The site on this target, a Cupin 2 conserved barrel domain protein, poses a mixed chemical problem: exposed leucines lie among a run of acidic residues and a pair of arginines. An antibody Fv has to cover the nonpolar surface while accommodating charges of both signs. All structures and binding effects described here come from computation rather than measurement.

Target sequence: MFYKGEDEGYRQPLAGISQKTLVYGKESLLTEFRLSRGSHLPQHSHPQEQTGYMVSGRMLLSIGSEEFEAERGDSWCIPGGVEHGALILEDSVAVEIFSPIRTDYIP

Starting Fv: VH: QVQLQESGPGLVKPSETLSLTCTVSGFDVSSYLLHWVRQAPGKGLEWLGVILGDQIRKYNTPFTSRLTISVDTSKNQFSLKLSSVTAADTAVYYCARERRGAFDHWGQGTLVTVSS VL: EIVLTQSPDFQSVTPKEKVTITCRASQSVSDNLHWYQQKPDQSPKLLIKHASTLVSGIPSRFSGSGSGTDFTLTINSLEAEDAATYYCQQNLRSPRTFGQGTKLEIK

Binder residues are marked HC (heavy chain) or LC (light chain). Numbering is sequential along each chain and follows no antibody scheme.

## Design 1: HC 28 and 98

The starting Fv, our first working design, receives D to Q at HC position 28 and E to K at HC position 98. HC D28 forms a salt bridge with target R37, while HC E98 only grazes target E69.

The pair is predicted to impair binding severely and is dropped. No reliable pose emerges, so contacts cannot explain the result or divide the blame.

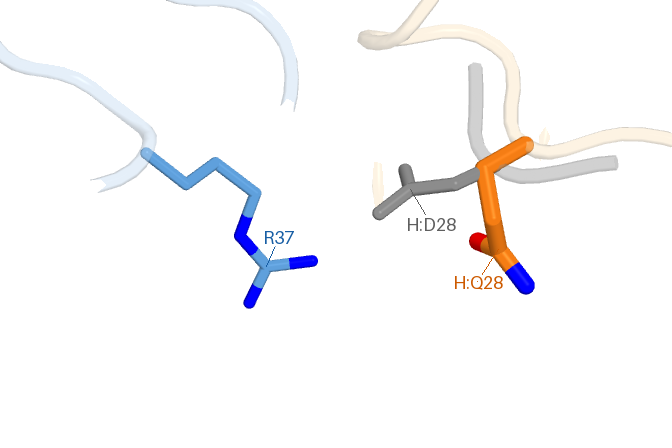
D to Q at HC position 28 beside target R37, with the old side chain gray, the new one orange and target residues blue. Dashes in these pictures mark polar contacts in a single prediction; the text counts only contacts that most of the models share.

## Design 2: HC 52

Next comes L to V at HC position 52, where the leucine rests against target L87 and L89.

This mutation is predicted to improve binding and joins the working design. HC V52 contacts target L60 and L87, and hydrogen bonds appear from HC S31, Q55 and R100 to the target backbone at L89, G38 and E69, respectively. The shorter side chain probably lets the surrounding loops settle closer.

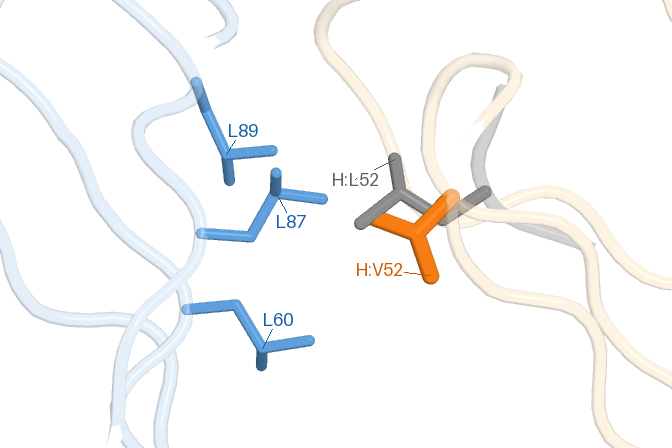
L to V at HC position 52, with target L60, L87 and L89.

## Design 3: HC 33

HC L33 lies against target L60. The mutation is L to Y at position 33.

Tyrosine is predicted to destabilize the complex greatly, so leucine stays. The variant has no dependable pose to inspect, but a large ring with a polar tip may not fit here.

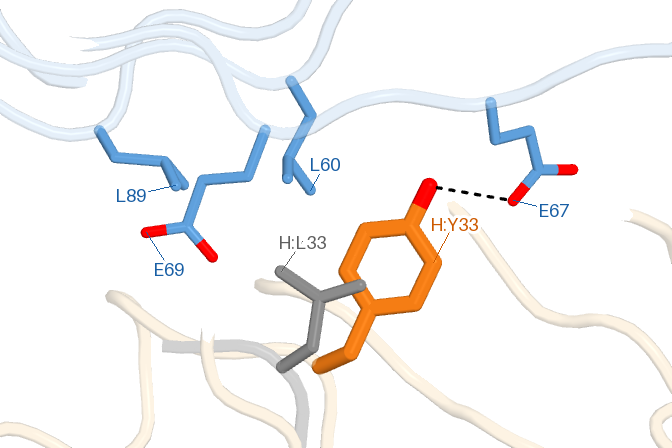
L to Y at HC position 33, with target L60, E67, E69 and L89.

## Design 4: HC 58

K to R at HC position 58 replaces a lysine that forms a salt bridge with target E67.

Predicted binding is essentially unchanged, and the lysine is retained. Arginine makes the same bridge, suggesting that either positive group serves.

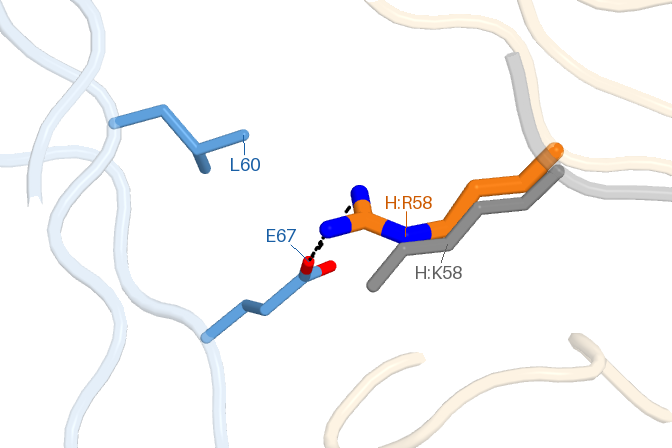
K to R at HC position 58, with target L60 and E67.

## Design 5: HC 31 and 32

This design combines S to Y at HC position 31 with Y to W at HC position 32. HC S31 hydrogen-bonds to target R37 and the backbone of target L89, and its own backbone bonds to target R58. HC Y32 leans on that same R58.

The complex is predicted to be about as stable as before, and neither mutation is kept. HC Y31 lies against target R37 and preserves the backbone bond, while HC W32 still meets target R58. However, HC D28 and S30 lose their polar links to target R37, and HC Q55 its bond to target G38. New packing may simply offset these losses.

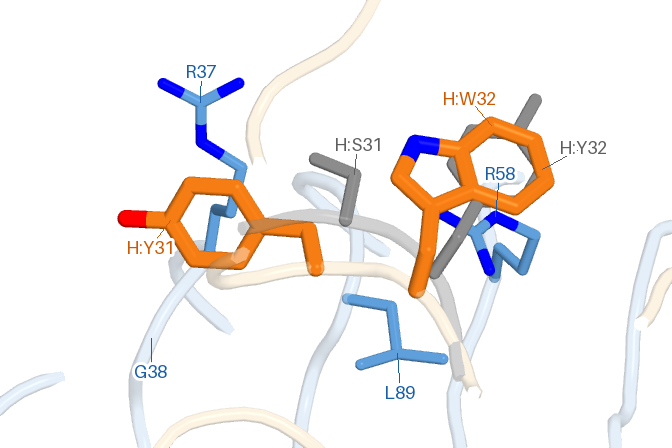
S to Y at HC position 31 and Y to W at 32, with target R37, G38, R58 and L89.

## Design 6: HC 31 and 56

Here S to F at HC position 31 accompanies I to L at HC position 56. The serine holds the hydrogen bonds just described, and the isoleucine touches target L87.

Together they are predicted to stabilize the complex, and both are carried forward. HC F31 covers target R37 and keeps the backbone bond to target R58, while HC L56 meets target E67. New hydrogen bonds link HC K58 to the backbone of target S65, and the backbone of LC S94 to target E66. HC S30 and Q55 lose their hydrogen bonds, LC L92 eases off target E66, and HC E98 nears the like-charged target E69. A small shift of the whole interface may underlie the gain, which neither mutation can claim alone.

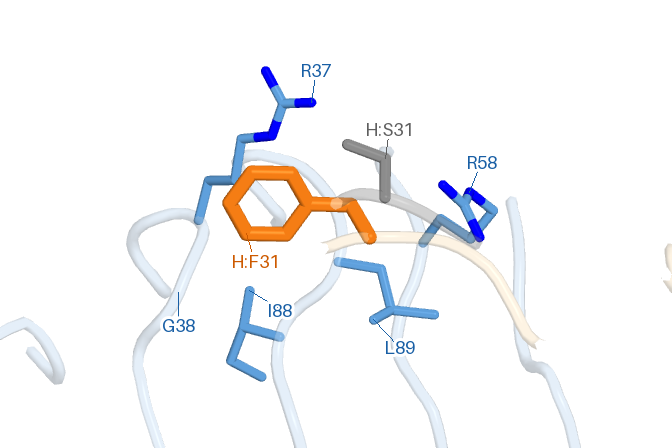
S to F at HC position 31, with target R37, R58 and L89.

## Design 7: HC 31 and 52

The mutations are F to Y at HC position 31, which contacts target R37 and R58, and V to M at HC position 52, which contacts target L60 and L87.

They are predicted to impair binding sharply and are discarded. HC Y31 keeps the phenylalanine's contacts and adds target L89, while HC M52 trades target L87 for L89. Since tyrosine is tolerated in design 5, the longer methionine is the likelier cause, perhaps undoing the close fit that valine allows.

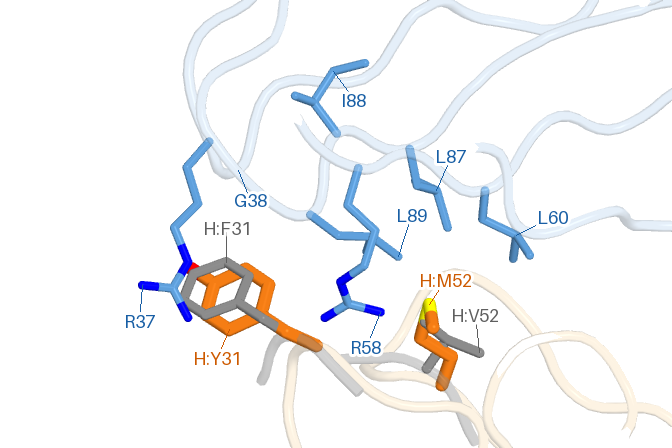
F to Y at HC position 31 and V to M at 52, with target R37, R58, L60, L87 and L89.

## Design 8: HC 58 and LC 94

K to R at HC position 58 is now paired with S to Q at LC position 94. The lysine engages target E67 and the backbone of target S65, and the serine's backbone bonds to target E66.

Predicted binding holds level, so the working design stands. HC R58 keeps only the salt bridge, and LC Q94 merely brushes target E67. Packing grows at HC F31, HC R100 and LC L92 but shrinks at HC V52 and L56, plausibly an even exchange.

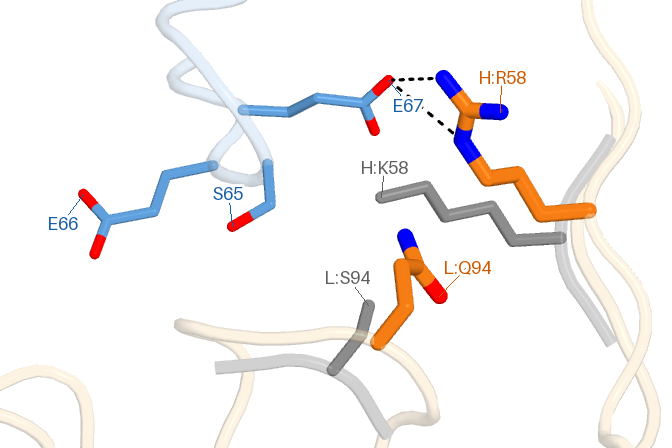
K to R at HC position 58 and S to Q at LC position 94, with target S65, E66 and E67.

## Design 9: HC 31 and 98

F to D at HC position 31 replaces the ring lying on target R37, and E to K at HC position 98 reverses a negative charge near target E69.

The combination is predicted to destabilize the complex greatly and is set aside. Both new charges look complementary on paper, yet no credible pose results. HC K98 also appears in design 1, which casts suspicion on it, although it is never tested alone.

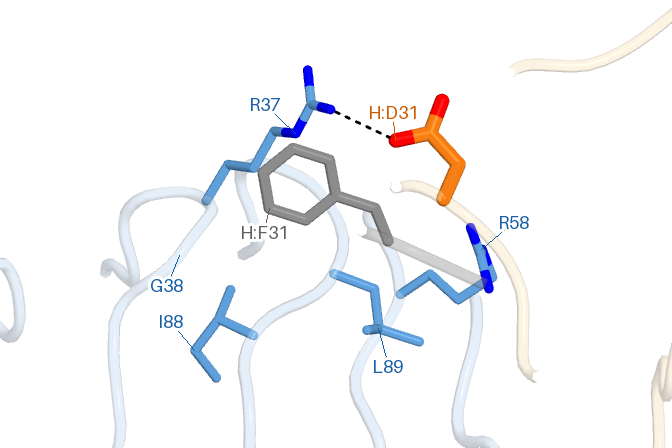
F to D at HC position 31, with target R37, R58 and L89.

## Design 10: HC 33 and LC 93

This design makes L to I at HC position 33 and R to Q at LC position 93. The leucine touches target L60, while the arginine by now only skims target E66.

No appreciable change in binding is predicted, and neither is adopted. HC I33 contacts target E69 instead, LC Q93 stays marginal, and LC S94 loses its backbone bond. A similar-sized aliphatic residue seems acceptable at HC 33, and the LC arginine apparently contributes little here.

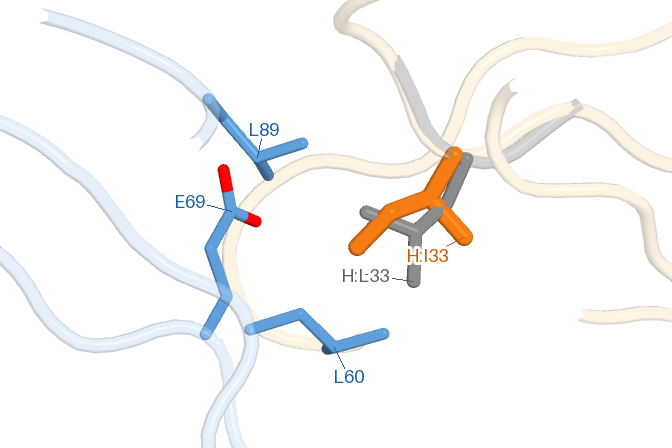
L to I at HC position 33, with target L60, E69 and L89.

## Design 11: HC 31 and 99

F to S at HC position 31 removes the ring from target R37. It comes with R to Y at HC position 99, whose arginine sits near target R58 and forms salt bridges with target E69 and E71.

These mutations are predicted to impair binding heavily and are not kept. Without a trustworthy pose the cause is uncertain, but losing the arginine's charge pairing is a reasonable suspect, since earlier designs dock with serine at HC 31.

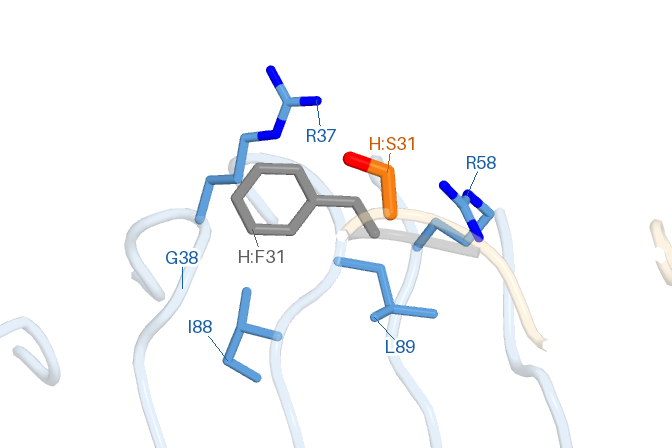
F to S at HC position 31, overlaid on the working design's pose, with target R37, R58 and L89.

## Design 12: HC 100

The mutation is R to H at HC position 100. This arginine forms salt bridges with target E71 and D74, and its backbone bonds to target E69.

Histidine is predicted to destabilize the complex, so arginine remains. HC H100 keeps the backbone bond and hydrogen-bonds to target E71, but both salt bridges vanish. Being shorter and mostly neutral, it probably cannot satisfy the two carboxylates.

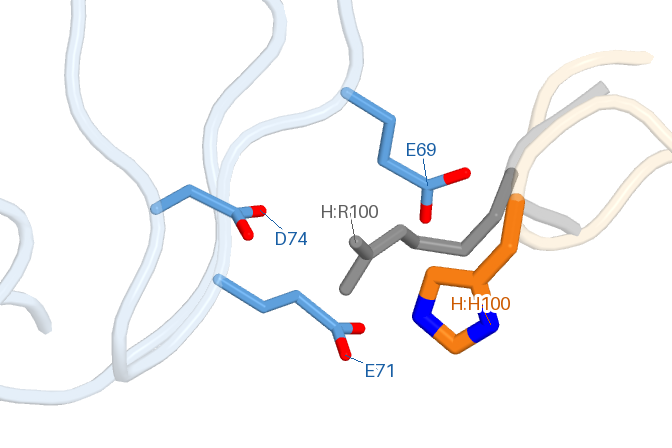
R to H at HC position 100, with target E69, E71 and D74.

## Design 13: LC 91 and 92

N to G at LC position 91 is combined with L to W at LC position 92. The asparagine has no lasting target contact, and the leucine only brushes target E66 and F68.

The pair is predicted to improve binding and enters the working design. LC W92 rests on target F68, while HC R100 gains packing against target E69 and LC R93 against target E66. Contact between the aromatic rings is an appealing explanation. LC G91 stays clear of the target but could help the loop adjust, so the credit cannot be divided.

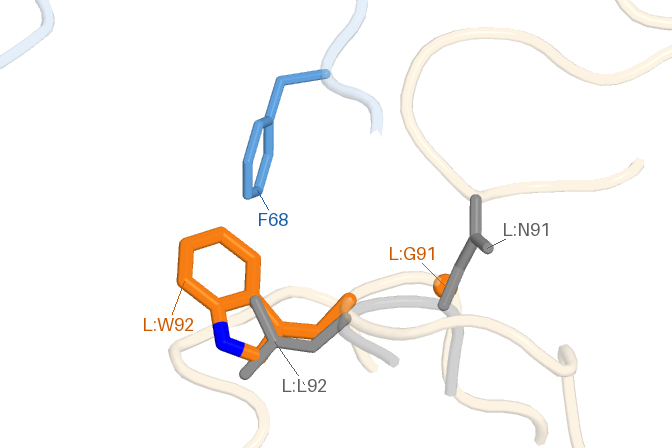
N to G at LC position 91 and L to W at 92, with target F68.

## Design 14: HC 30 and 31

The mutations are S to L at HC position 30, currently without a steady partner, and F to S at HC position 31, whose ring covers target R37.

This design is predicted to impair binding and is left behind. HC S31 regains its hydrogen bonds, and salt bridges return at HC D28 and LC R93. HC L30 hardly reaches target L89, and LC S94 loses its backbone bond. The ring may be worth more than the restored polar contacts, though the leucine could also carry a cost.

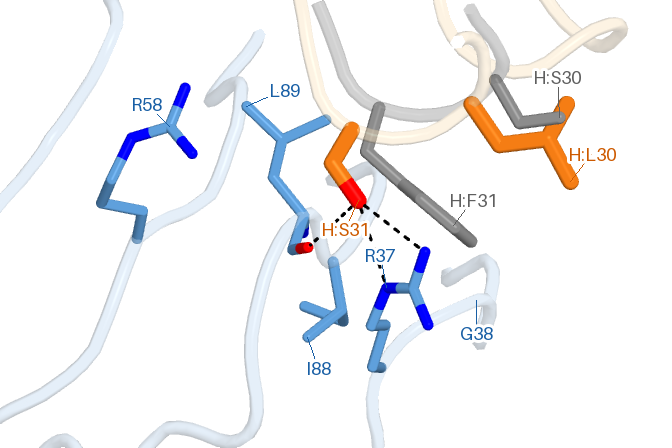
S to L at HC position 30 and F to S at 31, with target R37, R58 and L89.

## Design 15: HC 52 and LC 94

V to S at HC position 52 alters the contact with target L60 and L87, while S to T at LC position 94 alters a residue whose backbone bonds to target E66.

The two are predicted to destabilize the complex severely, and neither is retained. No convincing pose is available. A small polar serine is probably a poor partner for the leucines, but an effect of the threonine cannot be excluded.

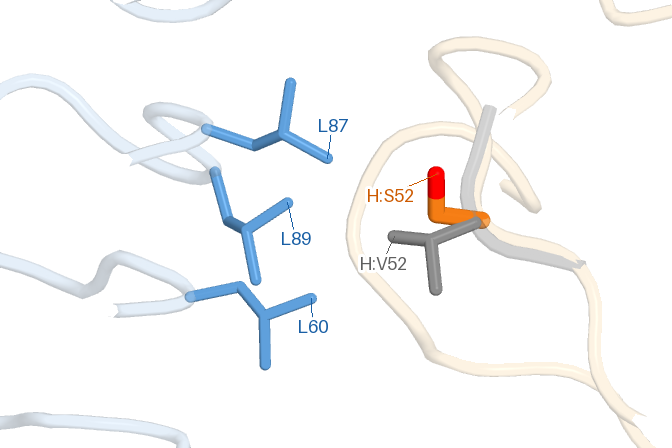
V to S at HC position 52, overlaid on the working design's pose, with target L60, L87 and L89.

## What the predictions favor

The best overall is design 13, which carries HC F31, V52 and L56 with LC G91 and W92. Its modelled interface is confident, and it is predicted to bind far better than the start.

Final Fv: VH: QVQLQESGPGLVKPSETLSLTCTVSGFDVSFYLLHWVRQAPGKGLEWLGVIVGDQLRKYNTPFTSRLTISVDTSKNQFSLKLSSVTAADTAVYYCARERRGAFDHWGQGTLVTVSS VL: EIVLTQSPDFQSVTPKEKVTITCRASQSVSDNLHWYQQKPDQSPKLLIKHASTLVSGIPSRFSGSGSGTDFTLTINSLEAEDAATYYCQQGWRSPRTFGQGTKLEIK

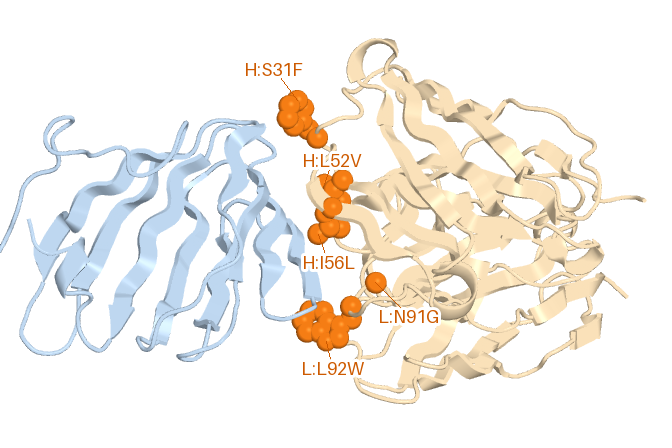
The whole final complex, with the target pale blue, the binder pale orange and side chains that differ from the start as orange spheres.

Against target L60 and L87, the predictions favor modest aliphatic side chains: valine at HC 52, the only improvement isolated by a single mutation, and leucine or isoleucine at HC 33. Along the acidic stretch they favor positive charge, with arginines at HC 99 and 100 facing target E69, E71 and D74, and lysine or arginine at HC 58 facing target E67. They also favor phenylalanine at HC 31 over target R37 and tryptophan at LC 92 on target F68, each introduced with a partner mutation, HC L56 and LC G91 respectively.

The predictions disfavor tyrosine at HC 33 and histidine at HC 100. On the less direct evidence of paired mutations, they also argue against methionine or serine at HC 52, lysine at HC 98, and giving up either the ring at HC 31 or the charge at HC 99.